# Side-chain swaps in a minibinder against a Parabasalia small GTP-binding protein

The site on this putative small GTP-binding protein from Parabasalia mixes aromatic and aliphatic side chains with charged ones. A binder has to cover the oily surface without stripping water from charges that it leaves unpaired.

Target sequence: MTESAITVKIALIGSSMVGKTTLMVKYCKGTFSEDYIATLGVQFLERQITVKNTPVNIVIWDIGGQKSFMDMLPVCCDGAHVLIFMFDLSNITSLTALRDWYKSAYDCNPSARVFLVGNKFDLYFEQTEEEKIAITNKAKKFAQAIGAPLMYCSNTHSINVKKLFQLIIAQVFGLDPRIEQCSDPNEPIVIY

Starting design, a 64-residue helical minibinder: GLTPEEETRRLGQLFIALTVPMSKLTGISVRELAEKYIKKGNFSDEKIAEIYKALEAYEREQAQ

Co-folded model of the target and the binder:
């Protein structure tokens, strides 16, 4: 079997329609020509990379974002090295909804590394300064409360998708990510 | 949409569908993992019954 590679399990967690599936497809397949809609099924994608001459198999799990699927978190989170909590930067309700997801995921796997990702930066960028400040302050507070890096991404415009996974890999393997931080709410945020 | 009974059946099927890849990754049987996850979860008796139905269907398919 694949016994020589190190496996890193990542679970994508968040409400429907925040772009979890498209992040998976963008990272794993390298293109984003077809949108995926929230689904009732299981999605697993694999990507093999090399970290310091060691093969690493990244396995990404997405069980959909309907609240009724919260019961599946024990399976989704079991053995996960990383939990990514994703919200929509144009929809503050998707950020507040993460509290229930985080509580349930923490109960299942309190030792996983956690990341907070705000997706759809392209839509966020068009909002007023007051709207940007409001959601960013909430996101920073939530990230601090759960001990997570905060990153703003856009799957459709390829903003910070590669950097997100670079930071994840660097933290899992104790490496320097060599990624410049940015706390300016008018730029794609990177705080770790 | 779906009746409550149909929704519960689909969740049982989803549960097993999620458990199979974990079984392949760890080498632990689907049944052993399913029972572990049932203990960790907060499932109603109806959901547990549908999980066992889906598990048994999976095991029958594997035996062929």
């Amino acid at each position: 079997m694949t016994e020589s590679a190190i496996t890193v399990k990542i679970a994508l967690i968040g409400s429907s329609m925040v772009g979890k599936t498209t992040l998976m497809v963008k990272y794993c397949k390298g293109t984003f020509s077809e949108d995926y809609i929230a689904t009732l099924g299981v999605q697993f994608l694999e990507r093999q990379i090399t970290v310091k001459n060691t093969p690493v198999n990244i396995v990404i799990w997405d069980i959909g974002g309907q609240k009724s699927f919260m019961d599946m978190l024990p399976v989704c989170c079991d053995g996960a090295h990383v939990l990514i909590f994703m919200f929509d930067l144009s929809n503050i309700t998707s950020l507040t909804a993460l509290r229930d997801w985080y509580k349930s995921a923490y109960d299942c796997n309190p030792s996983a590394r956690v990341f907070l990702v705000g997706n759809k930066f392209d839509l966020y960028f068009e909002q007023t300064e007051e709207e940007k400040i409001a959601i960013t302050n909430k996101a920073k507070k939530f990230a601090q409360a759960i001990g997570a890096p905060l990153m703003y991404c856009s799957n459709t415009h390829s903003i910070n998708v590669k950097k997100l996974f670079q930071l994840i890999i660097a933290q899992v393997f104790g490496l320097d990510p060599r990624i410049e931080q940015c706390s300016d709410p008018n730029e794609p945020i990177v705080i770790y | 949409g779906l009746t409550p009974e149909e929704e519960t059946r689909r969740l049982g099927q989803l549960f097993i569908a999620l458990t199979v890849p974990m079984s392949k990754l760890t080498g632990i049987s689907v049944r052993e993992l399913a029972e572990k996850y049932i203990k960790k979860g907060n499932f109603s008796d109806e959901k547990i019954a549908e999980i066992y139905k889906a598990l048994e269907a999976y095991e029958r398919e594997q035996a062929q």

All structures and outcomes here come from computation, not from experiment. Each candidate is built on the best design so far, called the template, and compared with it. Swapped residues always belong to the binder.

## 1. K47F

Lys47, in helix 3, forms a salt bridge with target Asp71. With phenylalanine there, the candidate ranks far better and becomes the template. The ring lies against target Asp71 and Met72, and the binder shifts position. Added nonpolar burial probably outweighs the lost ion pair.

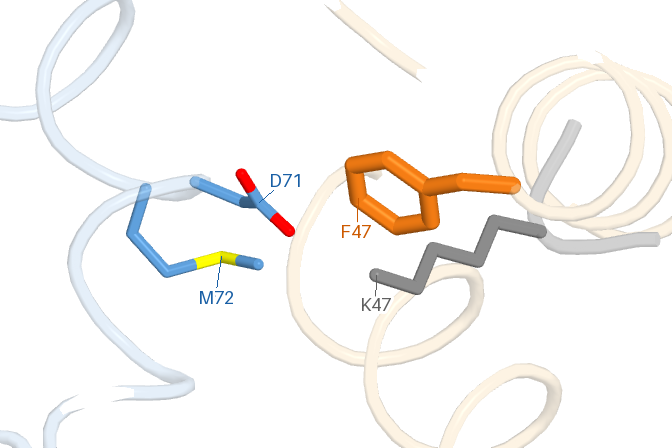
K47F beside target Asp71 and Met72, with the old side chain gray, the new one orange and target residues blue. These views use one predicted model apiece and draw its polar contacts as dashes; a bond that most other predictions lack is treated as absent in the text.

## 2. M22Q and E35K

Met22, in helix 1, touches target Trp61 and Asp78, while Glu35, in helix 2, has no lasting contact. The pair comes out ahead in the prediction and is carried forward. Gln22 still meets Trp61 and adds hydrogen bonds to target Lys9 and the Asp78 backbone. Lys35 finds no partner, so the amide is the likelier contributor, though neither swap is tested alone.

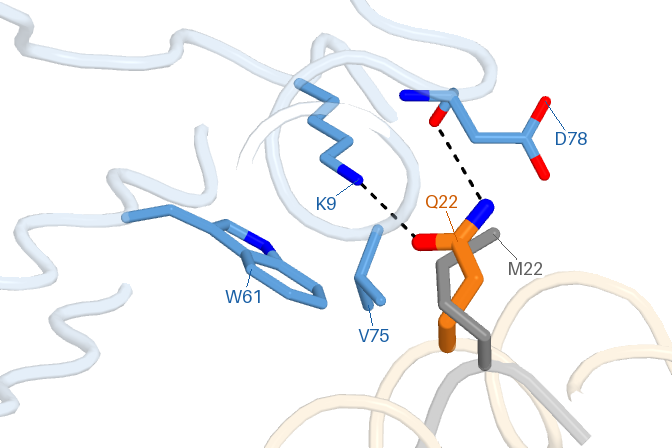
M22Q with target Lys9, Trp61 and Asp78.

## 3. R10K and Y37H

Arg10, in helix 1, grazes target Thr39 and Leu40. Tyr37, in helix 2, rests on target Pro74, Val75 and Asp78, hydrogen-bonding to the last. This candidate ranks far worse, with no reliable binding geometry. Histidine may be too short to replace the phenol, although both swaps could contribute.

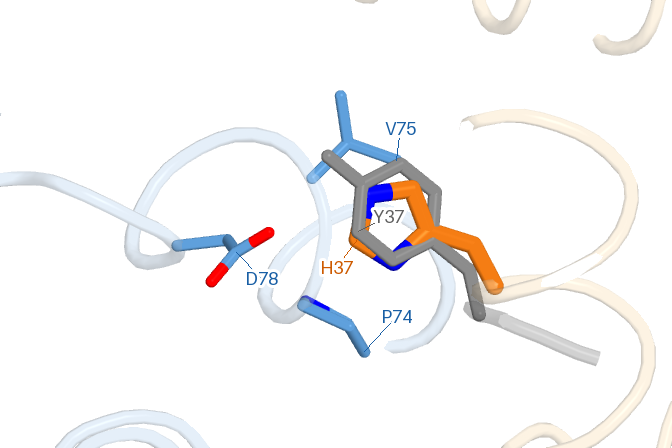
Y37H with target Pro74, Val75 and Asp78.

## 4. F47V

Phe47 covers target Asp71 and Met72. Valine in its place underperforms in silico. It makes no lasting contact, apparently lacking the ring's reach, and new packing between binder Arg10 and target Leu40 does not compensate.

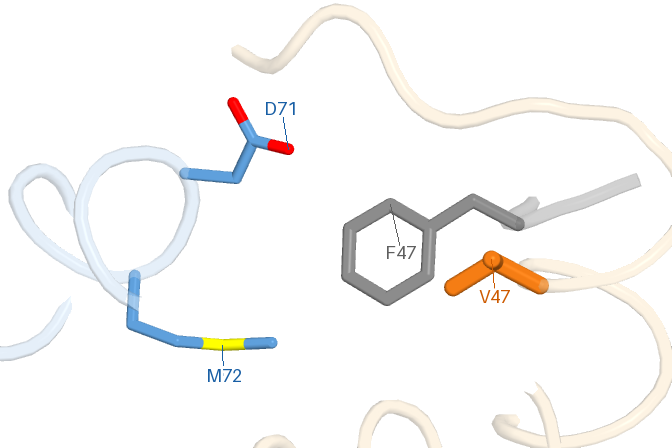
F47V with target Asp71 and Met72.

## 5. L11Y and L14R

Both helix 1 leucines contact target Phe69 and Met72; Leu11 also meets target Ser68, and Leu14 target Leu40 and Val42. The candidate comes out far behind in the prediction and cannot be placed with confidence. A charge amid hydrocarbon, crowding by tyrosine, or both could be responsible.

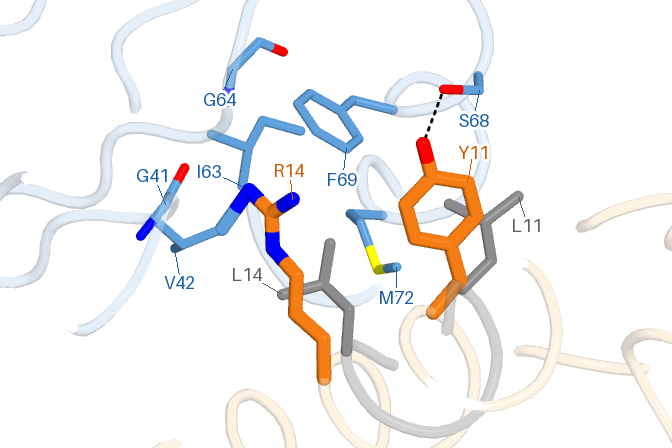
L11Y and L14R with target Val42, Ser68, Phe69 and Met72.

## 6. F15Y and L33R

Phe15, in helix 1, sits on target Met72 and Val75, while Leu33, in helix 2, brushes target Asp78. Together the swaps are expected to reduce affinity sharply, and no dependable complex emerges. A buried hydroxyl or disturbed packing within the binder is plausible.

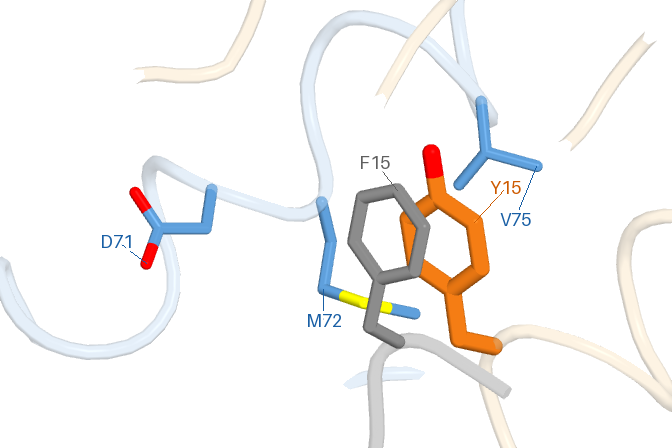
F15Y with target Asp71, Met72 and Val75.

## 7. F15P and K36L

Phe15 contacts target Met72 and Val75, and Lys36, in helix 2, pairs with target Asp78. The result ranks far worse, its placement uncertain. Proline tends to break helices and leucine cannot form a salt bridge, so either might account for it.

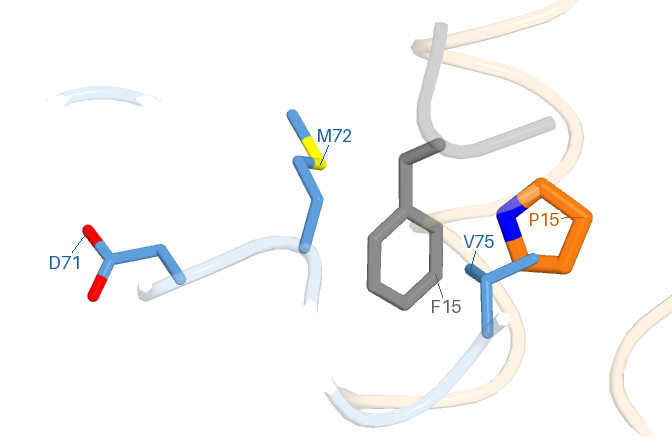
F15P with target Asp71, Met72 and Val75.

## 8. R10Q and L11T

Arg10 skims target Thr39 and Leu40, whereas Leu11 fits against target Ser68, Phe69 and Met72. This candidate comes out behind in the prediction. Gln10 has no stable partner, Thr11 keeps only Met72, and binder Phe47 loses that same methionine. The smaller, more polar threonine probably leaves the patch underfilled, though its effect is not isolated.

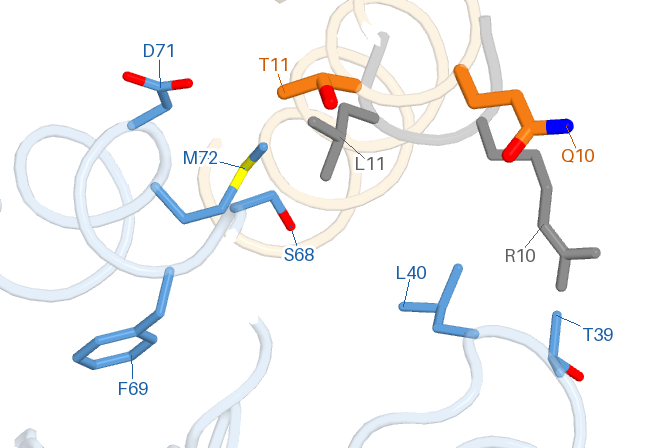
R10Q and L11T with target Leu40, Ser68, Phe69 and Met72.

## 9. Q22N

Gln22 lies on target Trp61 while hydrogen-bonding to target Lys9 and the Asp78 backbone. Shortened by one methylene, it gives a candidate that ranks far worse. Asn22 retains Lys9 and Trp61 but bonds to the backbone of target Val75 instead. Reach seems to matter, although this modest rearrangement hardly explains so large a drop.

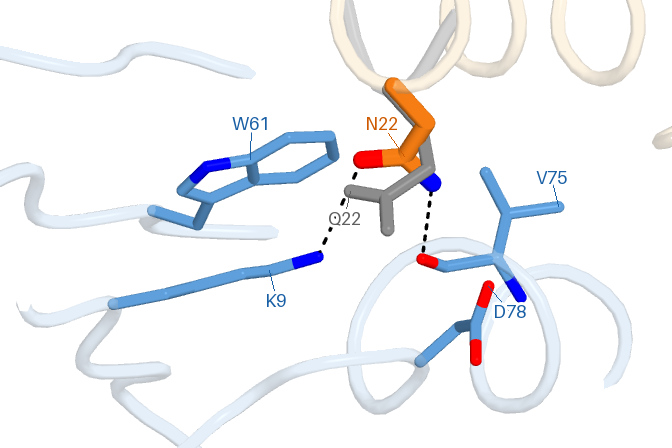
Q22N with target Lys9, Trp61, Val75 and Asp78.

## 10. L33V

Leu33 makes only glancing contact with target Asp78. The valine variant underperforms heavily in silico and has no well-defined binding mode. Interface contacts do not explain this; a beta-branched residue may unsettle helix 2 or the binder's core.

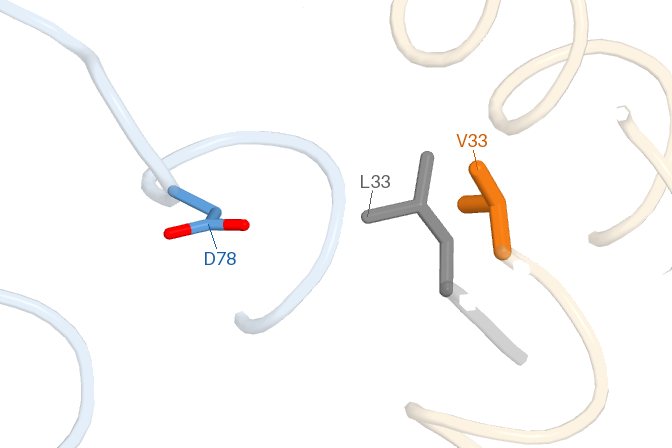
L33V with target Asp78.

## 11. Q22R and F43Y

Gln22 spans target Lys9, Trp61 and Asp78, and the binder's loop residue Phe43 leans on target Asp71. The combination ranks far worse. Arg22 gains a salt bridge to Asp78 but gives up Lys9 and Trp61, Tyr43 adds a hydrogen bond to the Asp71 backbone, and binder Pro21 loses target Phe44. The new polar bonds apparently cannot repay these losses.

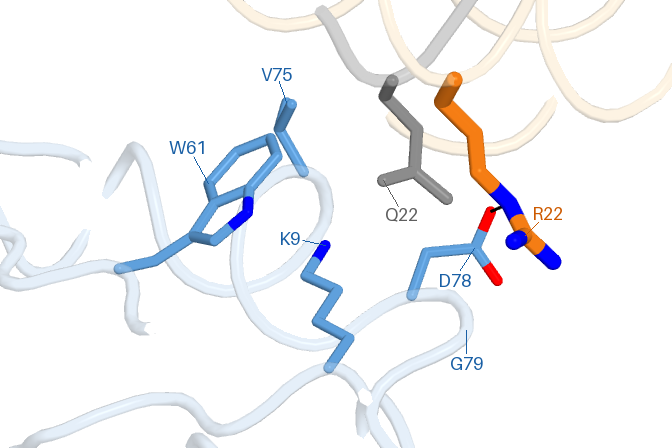
Q22R with target Lys9, Trp61 and Asp78.

## 12. L14I and A57E

Leu14 touches target Leu40, Val42, Phe69 and Met72; Ala57, in helix 3, has no persistent contact. The candidate ranks about level with the template, which is retained. Ile14 loses Val42, binder Phe47 loses Met72, and Glu57 remains unengaged. Isoleucine seems to preserve enough nonpolar coverage.

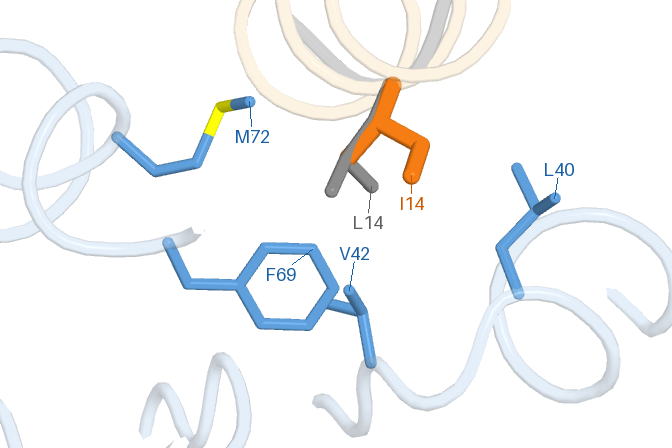
L14I with target Leu40, Val42, Phe69 and Met72.

## 13. E7R

Glu7, in helix 1, only just reaches target Ser68. Reversing its charge is expected to reduce affinity. Arg7 holds no steady contact, so the interface offers little explanation. Losing a favorable negative charge near the helix's N-terminus is one possibility.

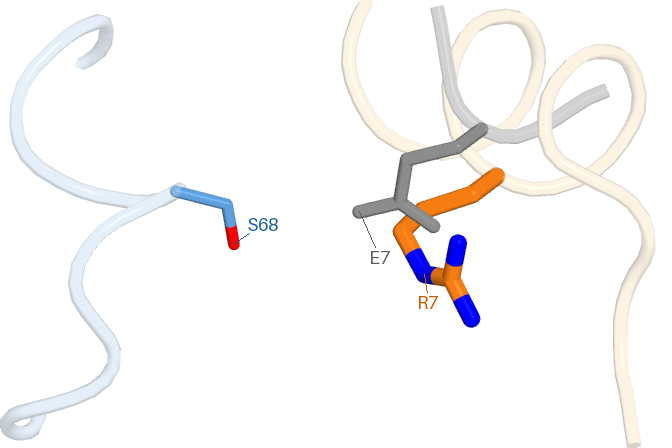
E7R with target Ser68.

## 14. E7K and L18Q

Glu7 lies at the rim by target Ser68, while Leu18, in helix 1, nestles among target Val42, Phe44, Trp61, Ile63, Met72 and Val75. The prediction puts this candidate far behind, without a trustworthy complex. Burying an amide in that hydrophobic pocket is probably costly, and candidate 13 suggests that the charge reversal also hurts.

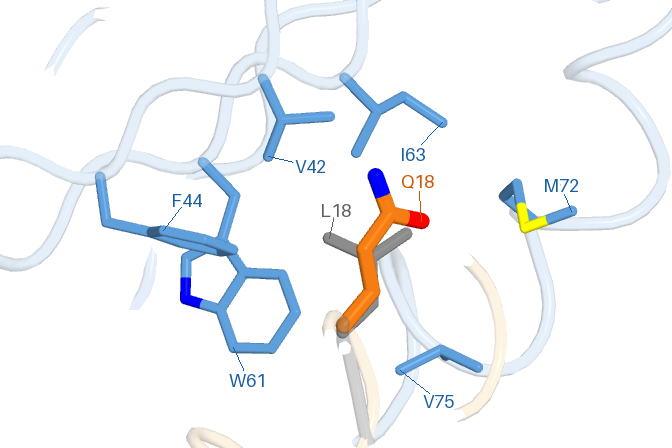
L18Q, laid onto the template's pose, with target Val42, Phe44, Trp61, Ile63, Met72 and Val75.

## 15. Y37M

Tyr37 covers target Pro74 and Val75 and hydrogen-bonds to target Asp78. Methionine here ranks far worse, leaving the binder's position unresolved. Together with candidate 3, this suggests that the site needs tyrosine's combination of a broad ring and a far-reaching hydroxyl.

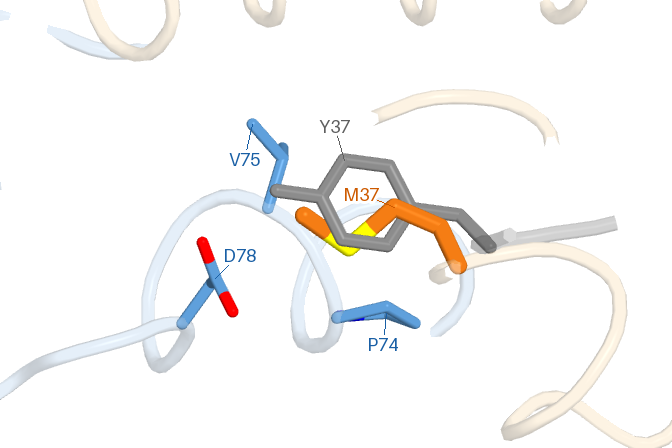
Y37M with target Pro74, Val75 and Asp78.

## 16. R10Q and P21V

Arg10 lightly touches target Thr39 and Leu40, and Pro21, in helix 1, meets target Phe44 and Trp61. The candidate outperforms the template in silico and replaces it. Gln10 now rests on Leu40 and Val21 keeps both aromatic partners, while binder Phe15 loses target Val75. Removing proline may regularize the helix. R10Q also appears in the lower-ranked candidate 8, but neither swap can be credited alone.

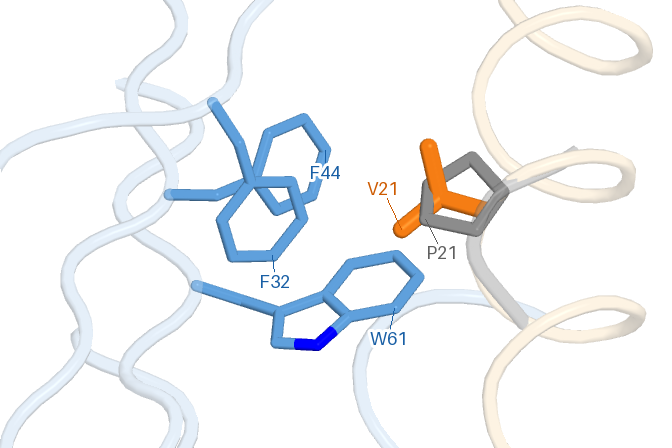
P21V with target Phe32, Phe44 and Trp61.

## 17. L14M and Q22N

In the new template, Leu14 contacts target Leu40, Phe69 and Met72, and Gln22 still engages target Lys9, Trp61 and Asp78. The double swap ranks worse. Met14 adds target Val42, and Asn22 again moves its backbone bond to target Val75. Binder Phe15 regains Val75, but binder Leu11 and Leu25 lose target Ser68 and Trp61, respectively. Given candidate 9, the shorter amide is the likelier cause.

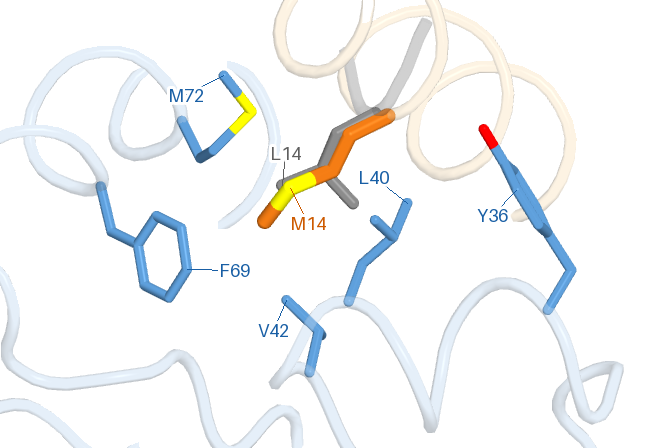
L14M with target Leu40, Val42, Phe69 and Met72.

## The final design and what the target favors

Candidate 16 is the best overall. It carries R10Q, P21V, M22Q, E35K and K47F, ranks far better than the start, and has a confidently predicted interface.

Final sequence: GLTPEEETRQLGQLFIALTVVQSKLTGISVRELAKKYIKKGNFSDEFIAEIYKALEAYEREQAQ

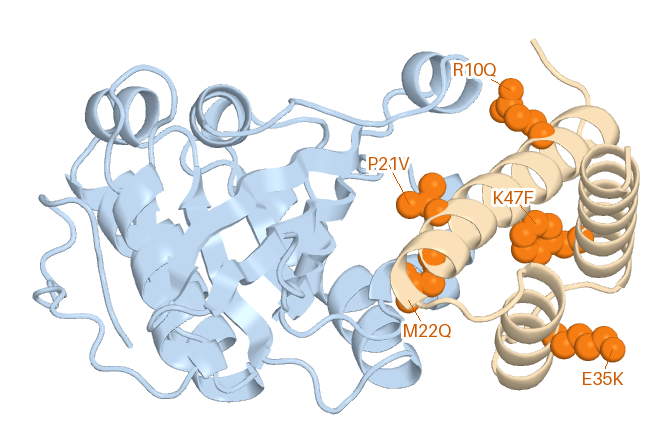
The final complex, with the target pale blue, the binder pale orange and side chains that differ from the start as orange spheres.

The predictions favor a nonpolar face on binder helix 1, where Leu11, Leu14, Phe15, Leu18, Val21 and Leu25 cover the patch around target Phe44, Trp61, Phe69 and Met72. Isoleucine appears tolerable at position 14. Beside target Asp71 and Met72, an aromatic ring at binder position 47 is preferred to lysine or valine.

Around target Asp78, the favored polar groups have a particular reach: binder Gln22 bonds to its backbone and to target Lys9, binder Tyr37 supplies another hydrogen bond, and binder Lys36 pairs with its charge. The predictions argue against shortening Gln22, replacing Tyr37, or adding polar groups or proline to the nonpolar face. They also favor keeping binder Glu7 and Leu33, although both scarcely meet the target.